# Designing a minibinder against a pyridoxamine 5'-phosphate oxidase family protein

The target, a pyridoxamine 5'-phosphate oxidase family protein from Microbacteriaceae: MATSPITRLTDDQCWALLERERFGRLATNALGVMDITPINYLAWDRTILLRTAPGSKLLELTVNPDVAFEIDGREPGFAWSVVLKGKARMITSPVEIAEAERAGLRNQLNTEKPIWVRIEPTQVSGRHFVLTEQPTTPPPPPPSAAYADAPGPRTYTI

The starting binder: DDEEIKEVYALLKYFSKEELVIIAYYRAKNKGFSYDERRSIYNELSSLTDKDDFVKALAKVWDKI

The predicted pose of the binder on its target:
Amino acid sequence: MATSPITRLTDDQCWALLERERFGRLATNALGVMDITPINYLAWDRTILLRTAPGSKLLELTVNPDVAFEIDGREPGFAWSVVLKGKARMITSPVEIAEAERAGLRNQLNTEKPIWVRIEPTQVSGRHFVLTEQPTTPPPPPPSAAYADAPGPRTYTI
Amino acid sequence: DDEEIKEVYALLKYFSKEELVIIAYYRAKNKGFSYDERRSIYNELSSLTDKDDFVKALAKVWDKI
């Protein structure tokens, strides 16, 4: 029996991936200005926890709390993606703030108190992609300053 | 309404009252409120001088916008 090259993930599979990963992309749309921000996150209790600072991102989320959030990955033989839609709110409860801090979304050298944001999901969907082997051998990579100059993974605050 | 009240007090740490009135206007626009409805929200909130009265008034509409 042939399998489909693209299949849908269940909700449990989507949350397993969200809980495993720590880095994604937040999409916002305030007053018609669309933006995508790479950001570190934590999945907690079927919600998404983020940090931000005072400034334009807080304003964007306050003007329009409707957001999208995306993660993806590649493995040998397959790729996957998860897209979450939800509503962002500032966490104000001391209990919630303490939970977020204990969950480990902090920079040990950061002395500023972050603004915590929780995304309450309204829709979660995921996909699994079977990858076929390429028919040709890739050329060797060129010598490149890009390896020396590329920034490593970064923690982002929105 | 207690959660919205707490949220509005927290927002006042980062935004002035005047900024929050403008934010409320545009949140209402994004939700499809008519010009007259958005103007009514703006005018009511702008007229309030007492901080606690402002917070209560904004909190009443916050989850609708």
């Amino acid at each position: 029996m042939a399998t489909s090259p693209i299949t849908r993930l269940t909700d449990d599979q989507c949350w397993a991936l969200l809980e495993r990963e720590r880095f994604g992309r937040l999409a916002t749309n305030a007053l018609g200005v669309m933006d995508i921000t790479p950001i570190n996150y934590l999945a907690w209790d079927r919600t998404i926890l983020l940090r931000t600072a005072p400034g334009s991102k807080l304003l964007e989320l306050t003007v329009n709390p409707d957001v999208a959030f995306e993660i993806d990955g590649r493995e040998p033989g397959f790729a996957w993606s998860v897209v979450l839609k939800g509503k962002a709110r500032m966490i104000t409860s001391p209990v919630e703030i303490a939970e977020a801090e204990r969950a480990g979304l902090r920079n040990q050298l950061n002395t500023e108190k972050p603004i915590w944001v929780r995304i309450e999901p309204t829709q979660v969907s995921g996909r699994h992609f079977v990858l076929t082997e390429q028919p040709t051998t890739p050329p060797p990579p060129p010598p490149s300053a890009a390896y020396a100059d590329a920034p490593g993974p970064r923690t982002y605050t929105i | 309404d207690d959660e919205e009240i707490k949220e509005v007090y927290a927002l006042l740490k980062y935004f002035s009252k005047e900024e929050l009135v403008i934010i409320a206007y545009y949140r209402a626009k994004n939700k499809g409120f008519s010009y007259d409805e958005r103007r009514s929200i703006y005018n009511e909130l702008s007229s309030l001088t007492d901080k606690d009265d402002f917070v209560k008034a904004l909190a009443k509409v916050w989850d609708k916008i």

Every structure and binding outcome here is a computed prediction, not a laboratory measurement.

## L11Q, F15L, I23L and K31R

These swaps in the binder are predicted to weaken binding sharply, leaving no reliable pose. In the starting design, Leu11, Phe15 and Ile23 together cover target Leu58, Leu59, Thr62, Val63 and Met90. Disturbing this largely nonpolar packing is a plausible cause, though no single swap can be blamed. The starting design remains the current lead.

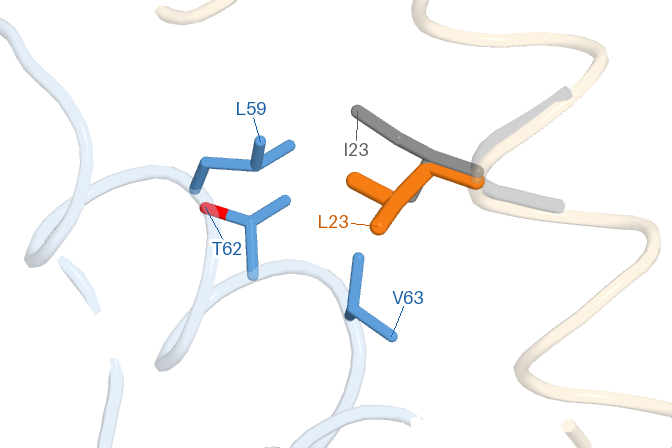
I23L laid onto the earlier pose near target Leu59, Thr62 and Val63, with the old side chain gray, the new one orange and target residues blue. Here and below, any dashes link polar atoms that lie close in one sampled model; a bond that most other predictions lack is treated as absent in the text.

## K6R, Y26H and N30Q

This variant renders the binder more potent in the prediction. The longer Gln30 hydrogen-bonds to the backbone of target Val63 and packs against target Asn64, residues that Asn30 only grazes. His26 takes over the tyrosine's contact with target Leu31, and Arg6 brushes target Thr92 and Ser93. All three swaps carry forward, their separate contributions unresolved.

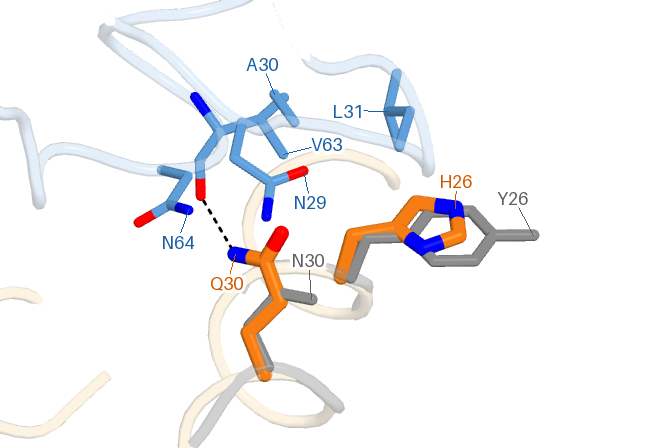
N30Q and Y26H beside target Leu31, Val63 and Asn64.

## H26Y, Q30N and K31Q

Should these swaps be made, recognition of the target is expected to stay about the same. Asn30 gives up the hydrogen bond, Tyr26 still meets target Leu31, and Gln31 removes a positive charge near target Lys87. Either the effects cancel or each is small, so that hydrogen bond appears dispensable. The current lead is kept.

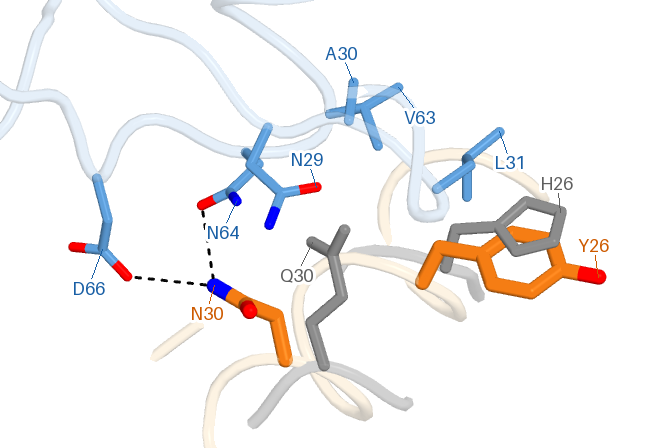
Q30N and H26Y beside target Leu31, Val63 and Asn64.

## E7W, F15M and I23Q

These swaps are predicted to weaken binding greatly, and the pose becomes uncertain. Gln23 brings a polar amide to where isoleucine meets target Leu59, Thr62 and Val63. Binder position 15 also loses its ring, and position 7 gains a bulky one. Any of these could disrupt the fit.

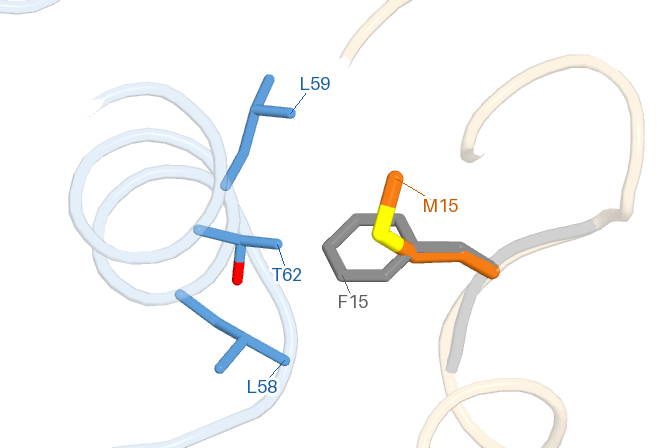
F15M laid onto the earlier pose near target Leu58, Leu59 and Thr62.

## L11A

L11A renders the binder far less potent in the model, with no dependable pose. Binder Leu11, in the first helix, packs against target Thr62 and Met90. Alanine's methyl group probably cannot fill that space, and this lone swap shows how much the modelled interface relies on the position.

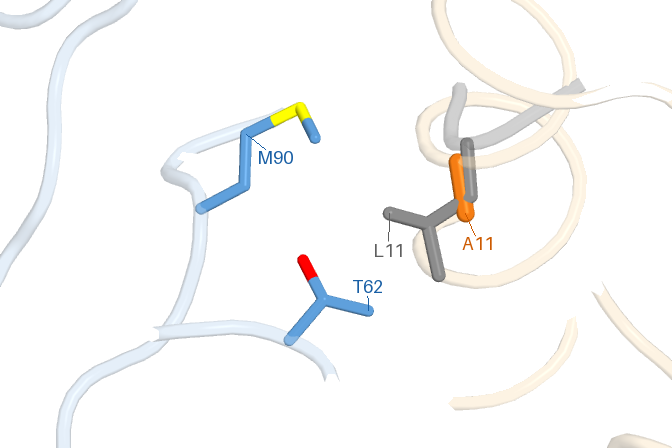
L11A laid onto the earlier pose near target Thr62 and Met90.

## E7L

Should E7L be made, recognition is predicted to improve. Binder Glu7 only skims target Arg89, Met90 and Thr92, whereas leucine settles against Met90. A hydrocarbon side chain likely suits methionine better than a carboxylate does. Binder Leu11 gives up its own contact with that methionine, and binder Lys31 no longer lies near target Lys87. This variant becomes the current lead.

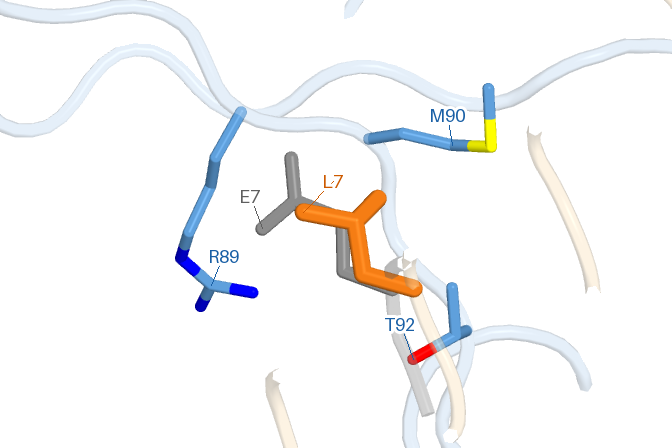
E7L beside target Arg89, Met90 and Thr92.

## A10F, V21S, Q30H and D53E

Together these swaps strengthen predicted binding. Ala10 scarcely reaches the target, but Phe10 spreads across target Met90, Thr92 and Ile115. His30 keeps the packing on target Asn64 without the backbone hydrogen bond, while binder positions 21 and 53 make no lasting contact.

Nearby, binder Arg27 gains packing on target Thr62, binder Phe15 loses it, and binder Tyr14 leaves target Met90. The new ring's nonpolar coverage is a likely source of the gain, but it is not tested alone. All four swaps enter the current lead.

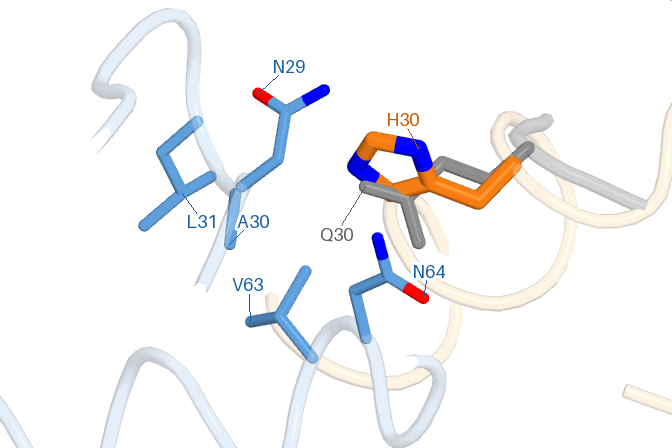
Q30H beside target Leu31, Val63 and Asn64.

## E3D, L11M, F15I and H30T

This variant renders the binder less potent in the prediction. Met11 packs on target Met90 instead of Thr62, Ile15 adds target Thr62 to its contacts, and neither Asp3 nor Thr30 touches the target steadily. Binder Ile23 also loses target Leu59, and binder Arg27 its packing on target Thr62. The nonpolar replacements seem to preserve docking while loosening the second helix's fit.

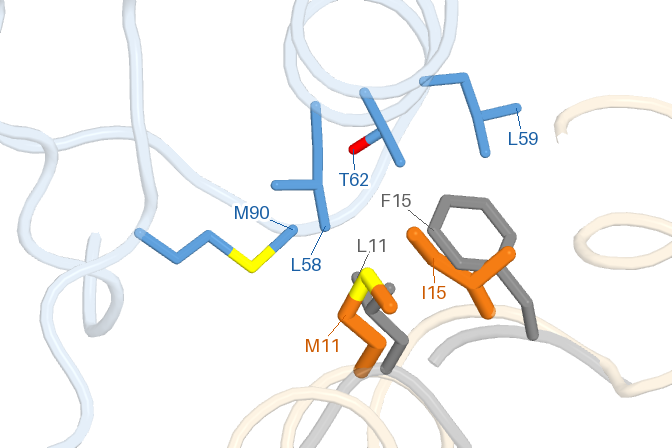
F15I and L11M beside target Leu58, Leu59, Thr62 and Met90.

## R6Q, L11M, F15Y and R27I

Should these swaps be made, predicted recognition deteriorates severely, and no clear pose emerges. In the current lead, Arg6 hydrogen-bonds to target Thr92, and Arg27 to the backbone of target Thr62. Both arginines go, and Tyr15 adds a hydroxyl near the target's leucines. Met11 still allows docking in the previous variant, so suspicion falls mainly on the others.

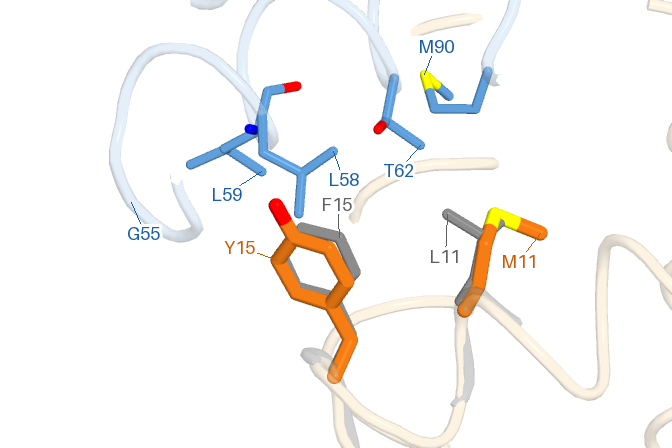
F15Y and L11M laid onto the earlier pose near target Leu58, Leu59, Thr62 and Met90.

## E3K, I23L and R27S

These swaps are expected to weaken binding drastically, leaving the pose unresolved. Ser27 is probably too short to reach the backbone of target Thr62, and Leu23 shifts the branching of a side chain that lies against target Leu59 and Val63. Lys3 may also repel target Arg89.

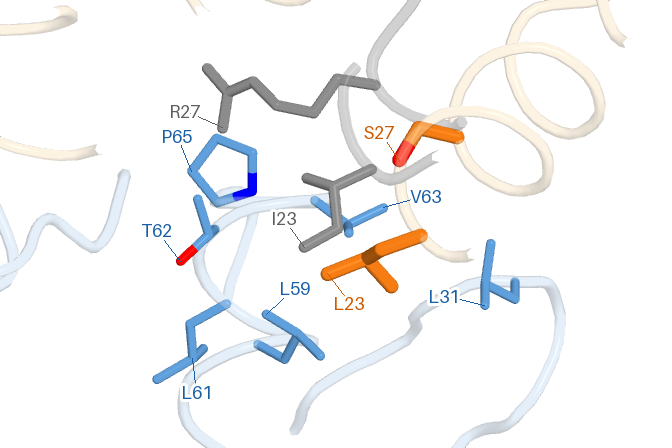
I23L and R27S beside target Leu59, Thr62 and Val63.

## R6H, L11R and R27K

This combination renders the binder much less potent in the model, without a credible pose. Arg11 puts a charge where leucine packs on target Thr62, and His6 has less reach toward target Thr92. Lys27 stays positive but lacks arginine's flat, hydrogen-bonding guanidinium group. Each could contribute.

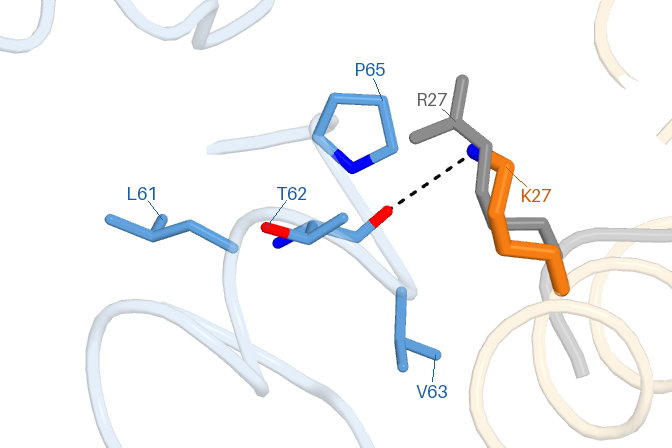
R27K beside target Thr62, Val63 and Pro65.

## F10Y, F15Q, R27K and W62Y

Should these swaps be made, recognition is expected to deteriorate steeply, with docking uncertain. Gln15 offers a polar group to target Leu58 and Leu59, and Tyr10 adds a hydroxyl near target Met90 and Ile115. Binder Arg27 and Trp62, both partners of target Thr62, change too, so the cause cannot be singled out.

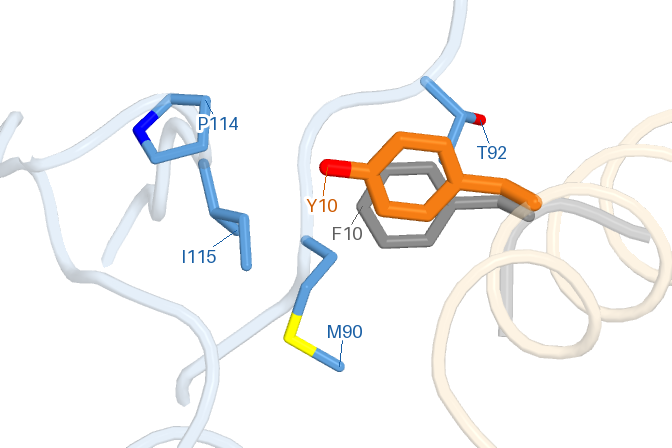
F10Y laid onto the earlier pose near target Met90, Thr92 and Ile115.

## T49S

T49S leaves predicted binding essentially as it is. This binder loop position makes no steady target contact with either side chain, so losing a methyl group plausibly matters little. The current lead keeps threonine.

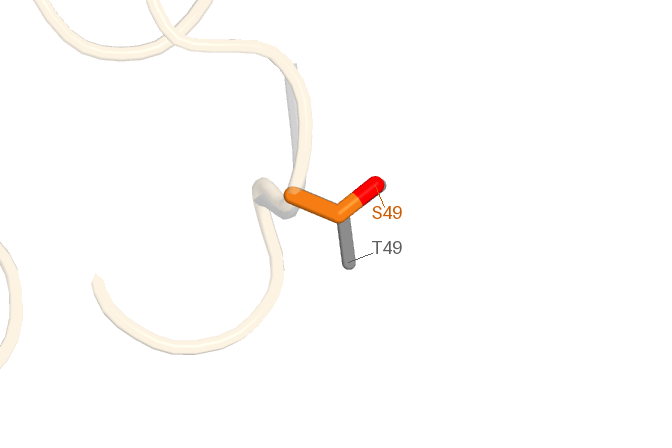
T49S, with no target residue close enough to draw.

## R6S, Y14V, H30S and W62H

These swaps render the binder far less potent in the prediction, and no trustworthy pose remains. Every side chain shrinks. Val14 probably cannot span target Pro54, Leu58 and Ile115 as tyrosine does, and the other swaps put contacts with target Thr92, Asn64 and Thr62 at risk.

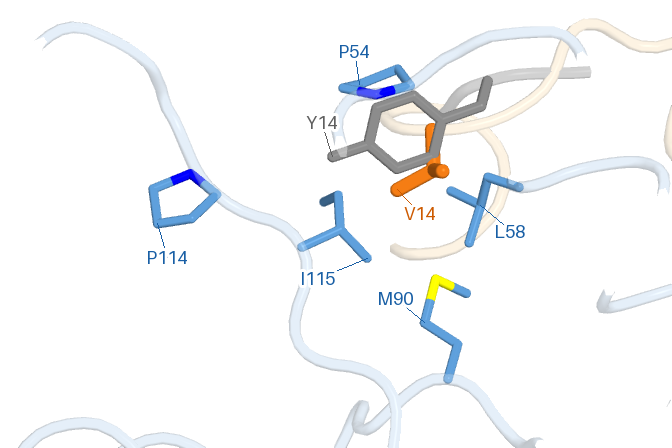
Y14V beside target Pro54, Leu58 and Ile115.

## R6E

Should R6E be made, modelled recognition deteriorates. Glu6 still packs on target Thr92 but loses the hydrogen bond to it and the contact with target Ser93. Arginine's length and hydrogen-bond donors appear to suit this polar loop, although the binder still docks without them.

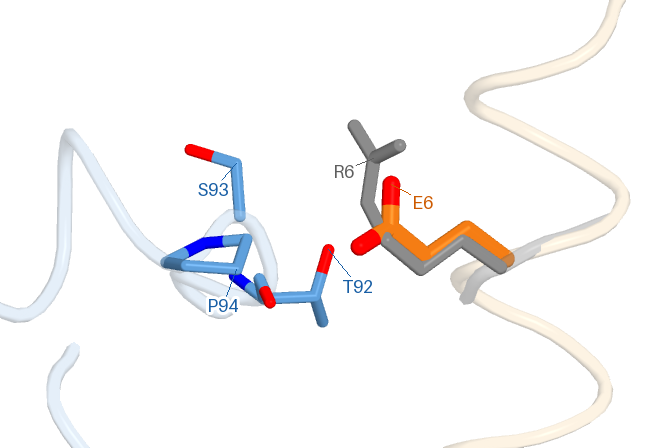
R6E beside target Thr92, Ser93 and Pro94.

## R27Y

R27Y in the binder is predicted to weaken binding heavily, leaving no convincing pose. Arg27 packs along target Thr62 and Val63 while hydrogen-bonding to the backbone of Thr62. A rigid ring probably cannot do both. This isolated swap suggests that losing the arginine also contributes to the earlier setbacks involving it.

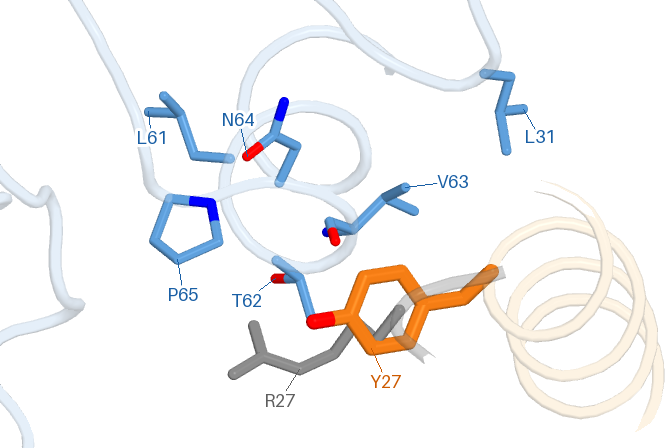
R27Y beside target Thr62, Val63 and Pro65.

## R6K, L7M, F15L and R27M

These swaps render the binder much less potent in the model, with its placement uncertain. Met27 is long and flexible but cannot donate arginine's hydrogen bond to target Thr62. Leu15 also offers less surface to target Leu58 and Leu59, and the effects of Lys6 and Met7 cannot be separated out.

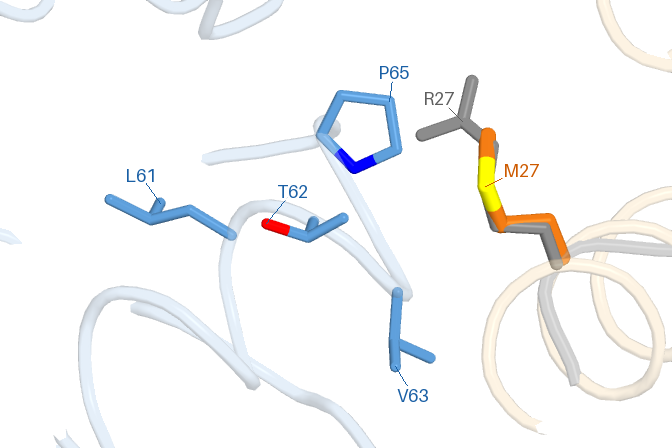
R27M laid onto the earlier pose near target Thr62, Val63 and Pro65.

## F10Y, Y14N, F15W and W62Y

Should these swaps be made, recognition is predicted to fall sharply, with no reliable docking. Asn14 removes a ring from target Pro54, Leu58 and Ile115, while Trp15 may crowd the target's leucines. Binder positions 10 and 62 stay aromatic, but their fit may change too.

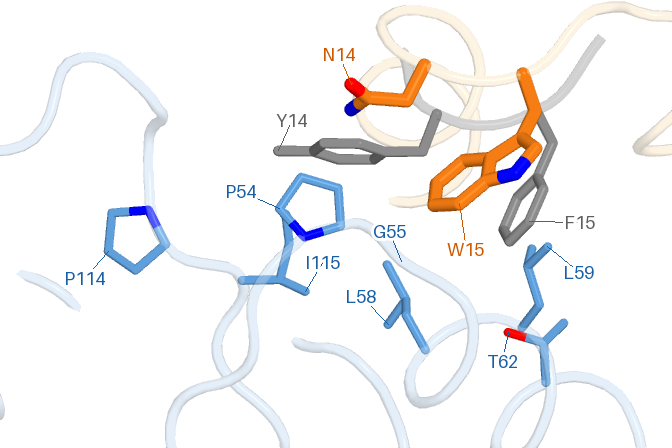
F15W and Y14N beside target Pro54, Leu58, Leu59 and Ile115.

## Y14E

Y14E weakens predicted binding. Glu14 still touches target Pro54 and Leu58 but loses Ile115. Binder Phe10 also loses target Met90, and binder Arg27 its packing on target Thr62. A new salt bridge between binder Glu3 and target Arg89 does not compensate, suggesting that this nonpolar patch prefers a ring to a charge. The current lead stands.

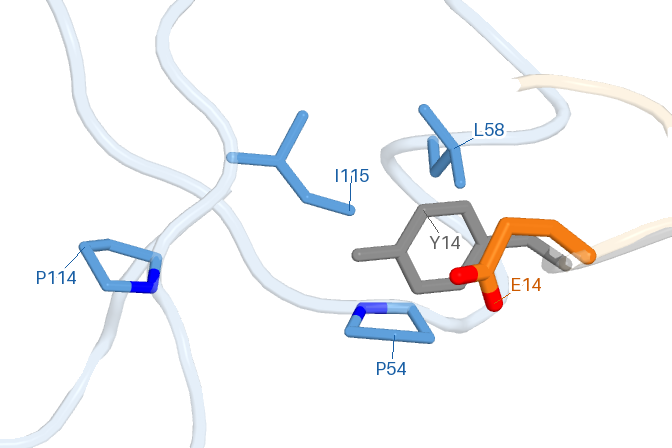
Y14E beside target Pro54, Leu58 and Ile115.

## The final design

The best design is the variant that introduces A10F, V21S, Q30H and D53E: DDEEIRLVYFLLKYFSKEELSIIAYHRAKHKGFSYDERRSIYNELSSLTDKDEFVKALAKVWDKI

Relative to the start, it carries K6R, E7L, A10F, V21S, Y26H, N30H and D53E. It is predicted to bind far better, with a confidently modelled interface.

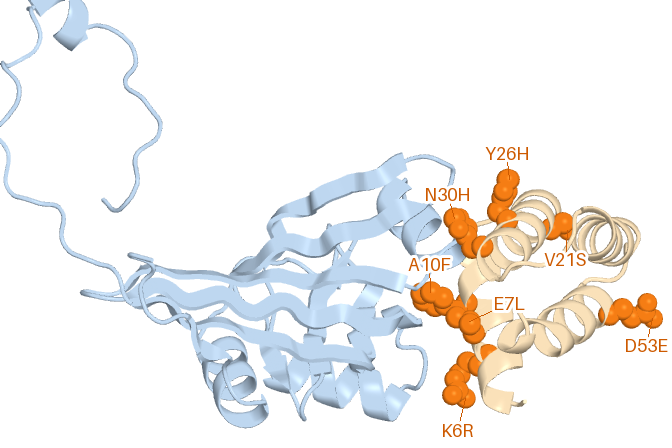
The final complex, with the target pale blue, the binder pale orange and side chains that differ from the start as orange spheres.

## What this target wants from a binder

The predictions favor nonpolar coverage of the target helix bearing Leu58, Leu59, Thr62 and Val63, extending to target Pro54, Met90 and Ile115. On the binder, single swaps support leucine over glutamate at 7, leucine over alanine at 11 and tyrosine over glutamate at 14. Binder Phe10, Phe15, Ile23 and Trp62 complete this surface, though they are tested only in combinations.

The predictions also favor two binder arginines: Arg27 for the backbone of target Thr62 and, less critically, Arg6 for target Thr92. Binder positions 26 and 30, facing target Leu31 and Asn64, appear more tolerant.

The changes to avoid are shrinking Leu11, replacing Arg27, making position 6 acidic, and putting charged or small polar side chains into the binder's nonpolar face.